Student: A tyrosine on one of the target's strands meets the binder where a helix ends and a loop begins. The target is a DUF2283 domain-containing protein from an unclassified Mesotoga.

Target sequence: MKTTIDGYNIIYDDYSDVLYVKERGKISDRGKPFEDDFIILRRNSQTGETVGLTLIDFCKLYRSNYFNDKKLPSPFSIALIDKIASRLDRGK

Starting minibinder: GAERRREIAADLREVLRQLARHPPAGPSVVELPYEEARRVADALARGEVRRPDLREALFGLLKALADPPPEFRTPAQDEILRRIKEILDRYQ

Co-folded model of the target and the binder:
Amino acid sequence: MKTTIDGYNIIYDDYSDVLYVKERGKISDRGKPFEDDFIILRRNSQTGETVGLTLIDFCKLYRSNYFNDKKLPSPFSIALIDKIASRLDRGK
Amino acid sequence: GAERRREIAADLREVLRQLARHPPAGPSVVELPYEEARRVADALARGEVRRPDLREALFGLLKALADPPPEFRTPAQDEILRRIKEILDRYQ
Repeated sequence: MKTTIDGYNIIYDDYSDVLYVKERGKISDRGKPFEDDFIILRRNSQTGETVGLTLIDFCKLYRSNYFNDKKLPSPFSIALIDKIASRLDRGK
Repeated sequence: GAERRREIAADLREVLRQLARHPPAGPSVVELPYEEARRVADALARGEVRRPDLREALFGLLKALADPPPEFRTPAQDEILRRIKEILDRYQ
């Protein structure tokens, strides 16, 4: 599934259960491991800014509230993740 | 026991063989820890690796493969990703 939510481009790979989130109009050319097995921060290498996330096993881990206690860098938050999950449910 | 350990080592070695045939492509992303994972597989076959070391190697491969959006992956790479997750599920 591909969609846009609140200025973020959202790609959900249903086959692999991987969620990709990127700010629209921002360059993402580096992945950086977060201190977490299932989260990758996507960065712009020129600015060092975090502009996106890759969330591995997204639906599986979301159902177990895995992401609730993660300290995601601004502007990413659990509120955004909740909106994305809600959109995926409606798109079943 | 030793039979299970050898099965996991064989599965990891096959994952690495398939990765060599179908290397990740696309923009620079998380570095693929191929050599470290190979050392872990060999050590696992000899009974010389701990579960946290195996887990760390598998997540390193997983992140490197999953970080590029699906448009940069082939069906063979999607299958490799699925196999890594299966091995992880057996040893969570």

Tutor: That is the target's Y20. All the structures and binding effects here are computed estimates, with no experimental test behind them.

Student: What does V30S do, in a binder loop?

Tutor: The modelled interaction gets weaker. Valine rests against the target's P33 and I40, a nonpolar patch that probably suits a small polar serine poorly. The mutant cannot be placed reliably.

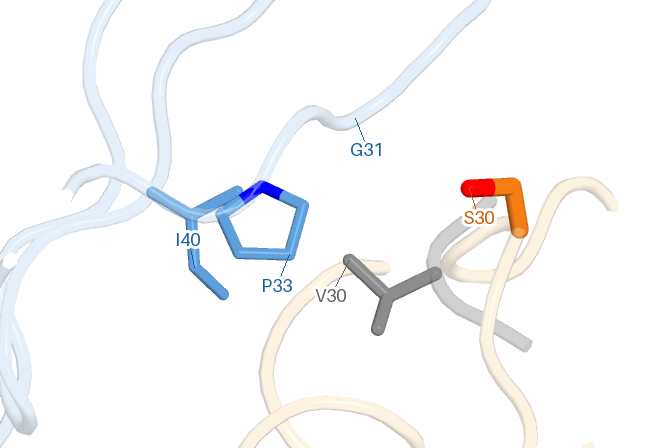
V30S, overlaid on the earlier pose near target G31, P33 and I40, with the old side chain gray, the new one orange and target residues blue. Dashes in these pictures mark polar contacts in a single prediction; the discussion ignores those that don't recur across predictions.

Student: And P70M with Q92T, both in loops?

Tutor: That mutant is far inferior by the score, and its placement is uncertain. Binder P70 lies against target I11, D13 and Y20, while Q92 has no consistent contact. Losing the rigid ring is the likelier cause, though the mutations come together.

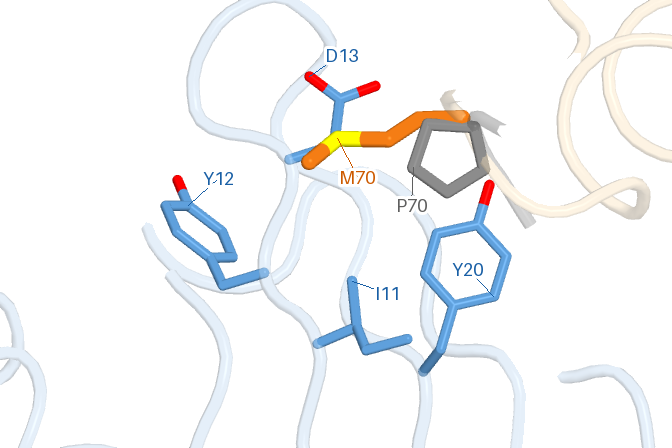
P70M beside target I11, Y12, D13 and Y20.

Student: How about A66K in helix 3, with P69T just beyond it?

Tutor: The modelled interaction becomes much weaker, with no dependable pose. Binder A66 touches target I56 and hydrogen-bonds through its backbone to Y20, which binder P69 only grazes. A long, charged lysine may fit badly there, but threonine could also loosen the loop.

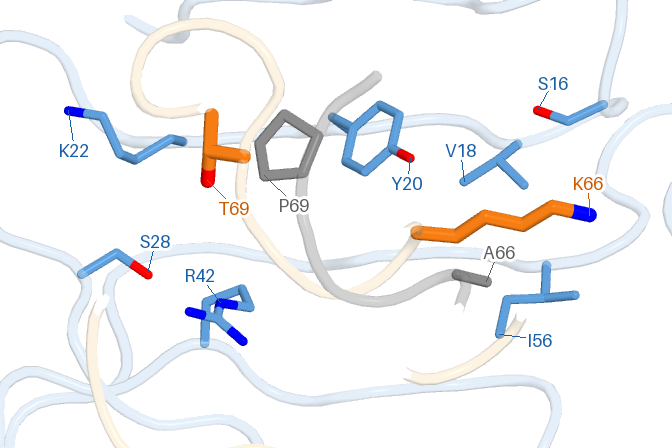
A66K and P69T, with target residues including V18, Y20, R42 and I56.

Student: What about R73I, further along that loop?

Tutor: It is greatly inferior by the score. Arginine forms a salt bridge with target D13 and a hydrogen bond with Y20. Isoleucine's side chain can make neither, which may be why no clear pose emerges.

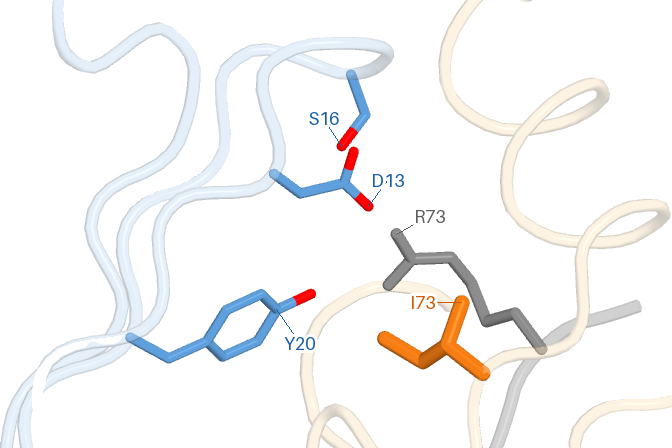
R73I near target D13, S16 and Y20.

Student: Suppose we combine V30A and Q92M?

Tutor: The modelled interaction weakens. Alanine loses valine's contacts with target P33 and I40, presumably for lack of reach, and methionine finds no regular partner.

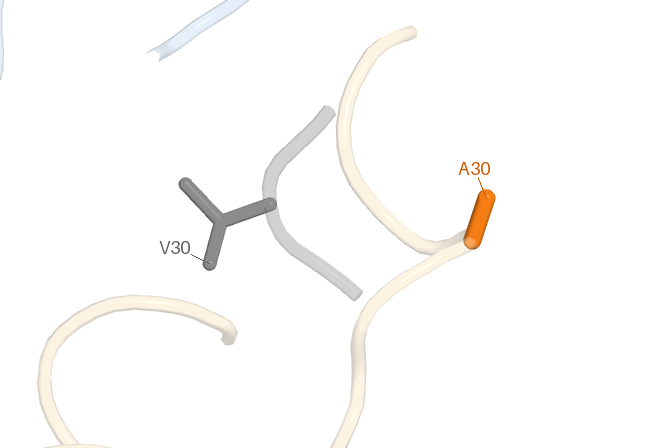
V30A, with the old binder overlaid on the new pose.

Student: What happens with D67E in helix 3?

Tutor: The modelled interaction gets stronger, making this the best design so far. Aspartate touches target I40, hydrogen-bonds to T54 and bonds with R42 through both backbone and charge. Glutamate gives up R42 in this model but keeps I40 and T54 and reaches G31. Binder S28 also meets target D29, so the longer side chain may help that loop settle.

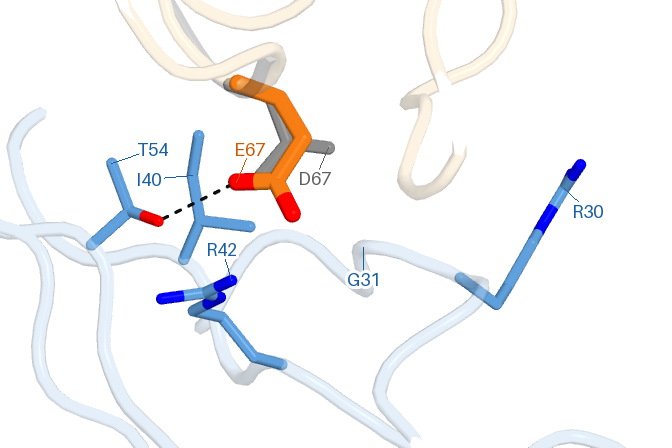
D67E among target R30, G31, I40, R42 and T54.

Student: Keeping E67, how does K63I fare in the same helix?

Tutor: By the score it is far inferior, and the pose is doubtful. Lysine lies along target P33, D37 and I40 and hydrogen-bonds to the backbone of D36. Isoleucine is shorter and has no charged tip, so it probably cannot serve this acidic loop.

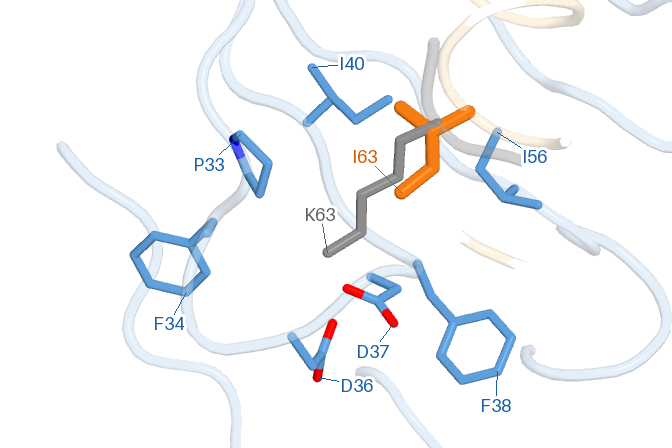
K63I with target residues including P33, D36, D37 and I40.

Student: And E31V in a loop, plus E79K in helix 4?

Tutor: The modelled interaction is much weaker. Neither new side chain holds a contact, and before, only E79 brushed target Y15. Binder V29 loses its backbone hydrogen bond to target G31, and binder V30 leaves I40. The harm may be indirect, and I cannot assign it to either mutation.

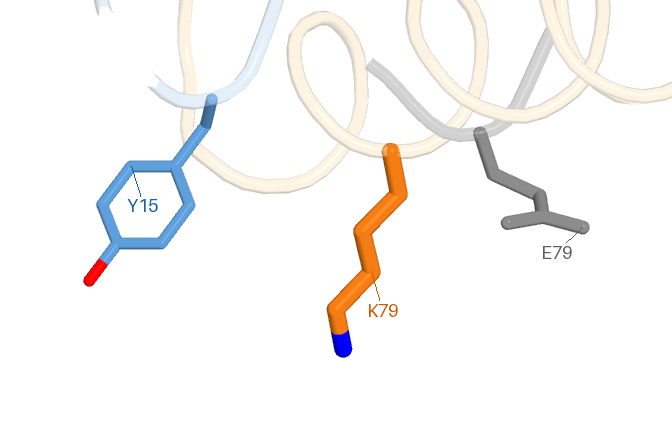
E79K beside target Y15.

Student: What does F59K do in helix 3?

Tutor: It weakens the modelled interaction sharply, leaving no trustworthy pose. Phenylalanine sits against target D37 and F38. Lysine might seem a match for the aspartate, but the broad aromatic surface apparently matters more.

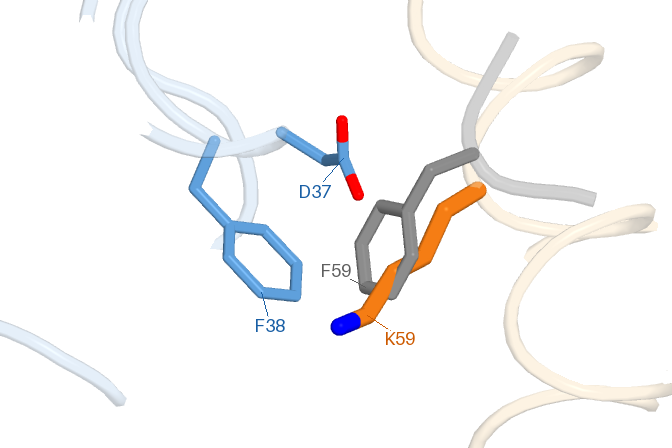
F59K next to target D37 and F38.

Student: How about A66V with E79R?

Tutor: This mutant is far superior by the score and becomes the best design so far. Valine keeps alanine's contacts with target I56 and Y20 and adds V18, plausibly filling a nonpolar hollow. R79 only skims target Y15, as glutamate did, though binder D78 and R82 gain hydrogen bonds to that residue. Valine offers the simpler explanation, but its effect is not isolated.

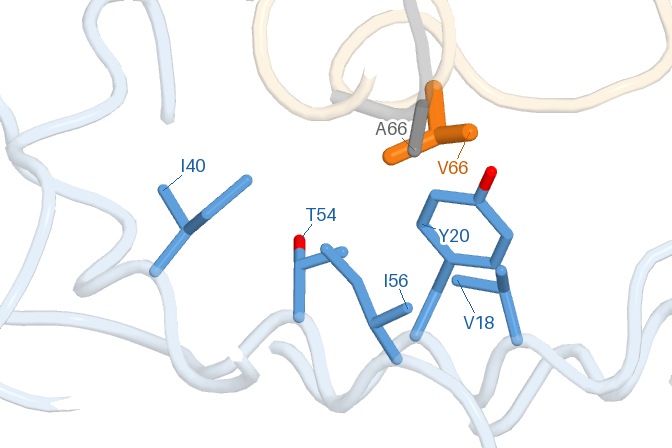
A66V among target V18, Y20, I40, T54 and I56.

Student: With those carried forward, what about L81S and R82K in helix 4?

Tutor: The modelled interaction gets much weaker, and the binder's position is unresolved. Leucine touches target S16, while arginine leans on Y15 and hydrogen-bonds to it. Both replacements are smaller, so either could undermine the hold on that target loop.

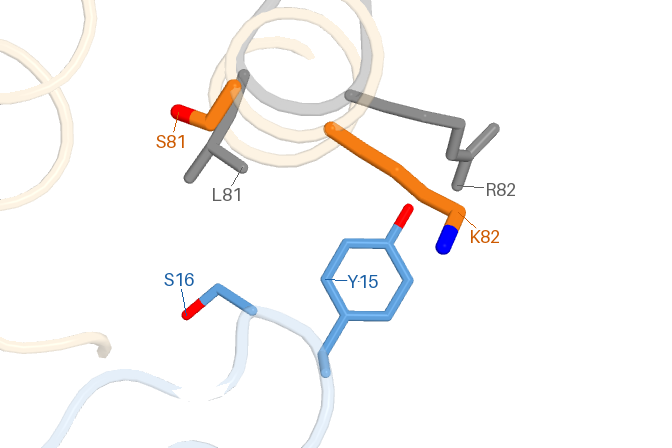
L81S and R82K near target Y15 and S16.

Student: And V30L together with R79V?

Tutor: That pair is markedly inferior by the score. Binder V30 touches target G31, P33 and I40, but leucine keeps none of them, and V79 loses arginine's faint contact with Y15. Binder S28 and V29 also detach. With serine and alanine, this suggests position 30 needs valine's shape, although R79V may contribute.

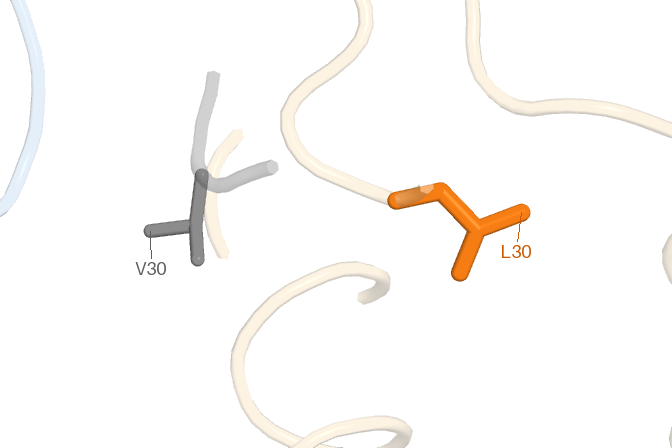
V30L, with the old binder overlaid on the new pose.

Student: What of A25P, earlier in that loop?

Tutor: The modelled interaction weakens considerably. Neither residue has a lasting target contact, yet binder S28 loses target D29, and binder V29 and V30 lose G31. Proline restricts the backbone and may redirect the stretch that follows.

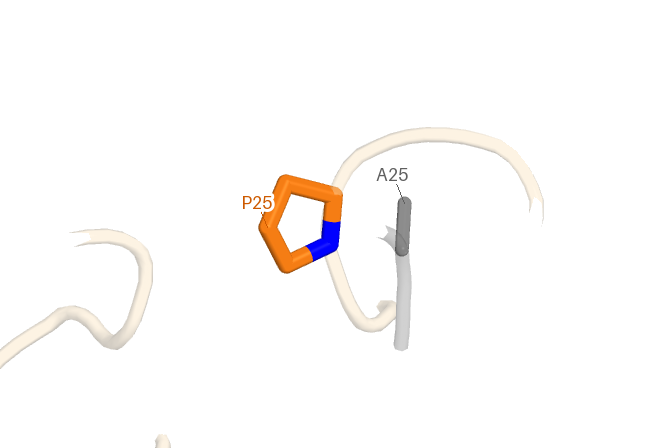
A25P in its binder loop.

Student: How does P69E do?

Tutor: It is superior by the score, so it is now the best design so far. Proline makes only glancing contact with target Y20 and R42. Glutamate lies against Y20 and forms a salt bridge with R42, a likely source of the gain. Binder V29 also adds a backbone hydrogen bond to target D29.

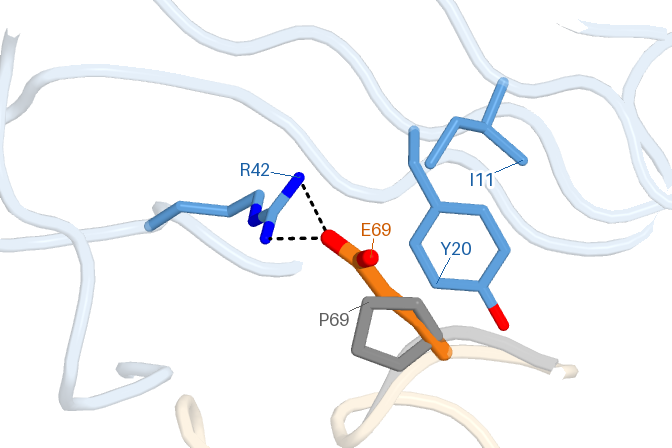
P69E near target I11, Y20 and R42.

Student: On that background, what does R73K do?

Tutor: The modelled interaction becomes far weaker. Lysine keeps arginine's salt bridge with target D13 and even adds a hydrogen bond to Y20, so local contacts do not explain it. Further away, binder V29 loses its backbone bonds to target D29 and G31, perhaps reflecting a shifted pose.

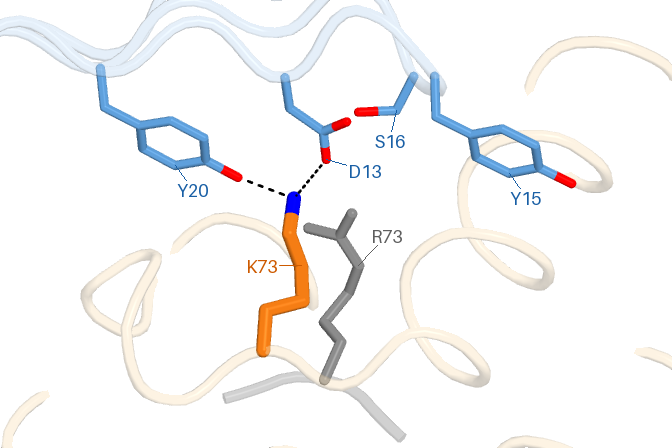
R73K beside target D13, Y15, S16 and Y20.

Student: And the loop pair P27D and S28E?

Tutor: By the score, it is greatly inferior. Binder S28 touches target D29, which P27 just brushes. Afterwards D27 has no stable partner, E28 scarcely reaches target R30, and binder V29 loses both backbone bonds. Repulsion from target D29 or the loss of proline's stiffness could be responsible.

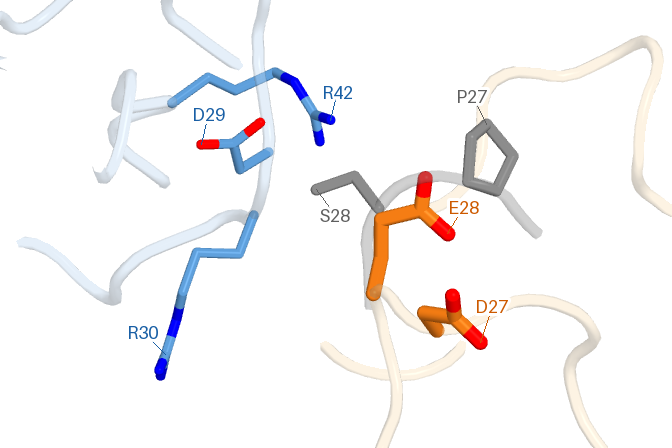
P27D and S28E near target D29, R30 and R42, with the old binder overlaid on the new pose.

Student: What happens with P70V?

Tutor: The modelled interaction is weaker. Proline touches target I11, D13 and Y20, while valine retains only D13. Together with the methionine mutant, this suggests that the ring fits here in a way other nonpolar side chains do not.

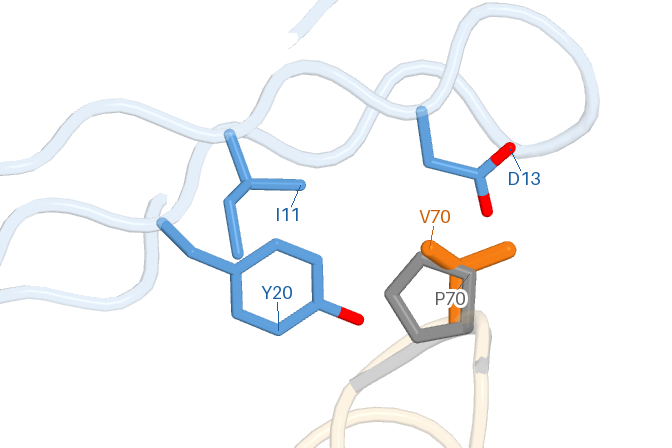
P70V near target I11, D13 and Y20.

Student: Which design comes out on top?

Tutor: The one carrying A66V, D67E, P69E and E79R. It is far superior to the start by the score, with a confidently predicted interface.

Final sequence: GAERRREIAADLREVLRQLARHPPAGPSVVELPYEEARRVADALARGEVRRPDLREALFGLLKALVEPEPEFRTPAQDRILRRIKEILDRYQ

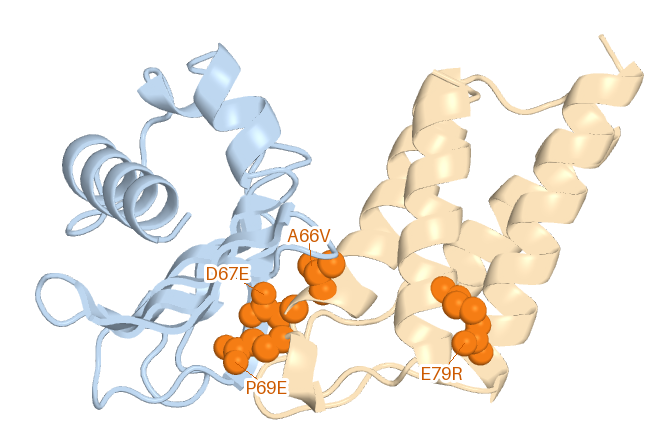
The final complex, with the target pale blue, the binder pale orange and side chains that differ from the start as orange spheres.

Student: So what does this target want from a binder?

Tutor: The predictions favor closely fitted nonpolar side chains: binder V30 against target G31 and I40, F59 against F38, V66 against V18 and I56, and P70 against I11 and Y20. Around these they favor long charged ones: binder K63 at target D36 and D37, E67 and E69 at R42, and R73 at D13. Helix 4 covers target Y15 and S16, where keeping binder L81 and R82 looks safer.

They also favor a loop that lets binder V29 pair its backbone with target D29 and G31, a pairing disrupted in several much weaker models. Avoid proline at binder position 25, a pair of acids at 27 and 28, and lysine at 59. Even mild-looking swaps, such as lysine for R73 or valine for P70, are predicted to cost binding.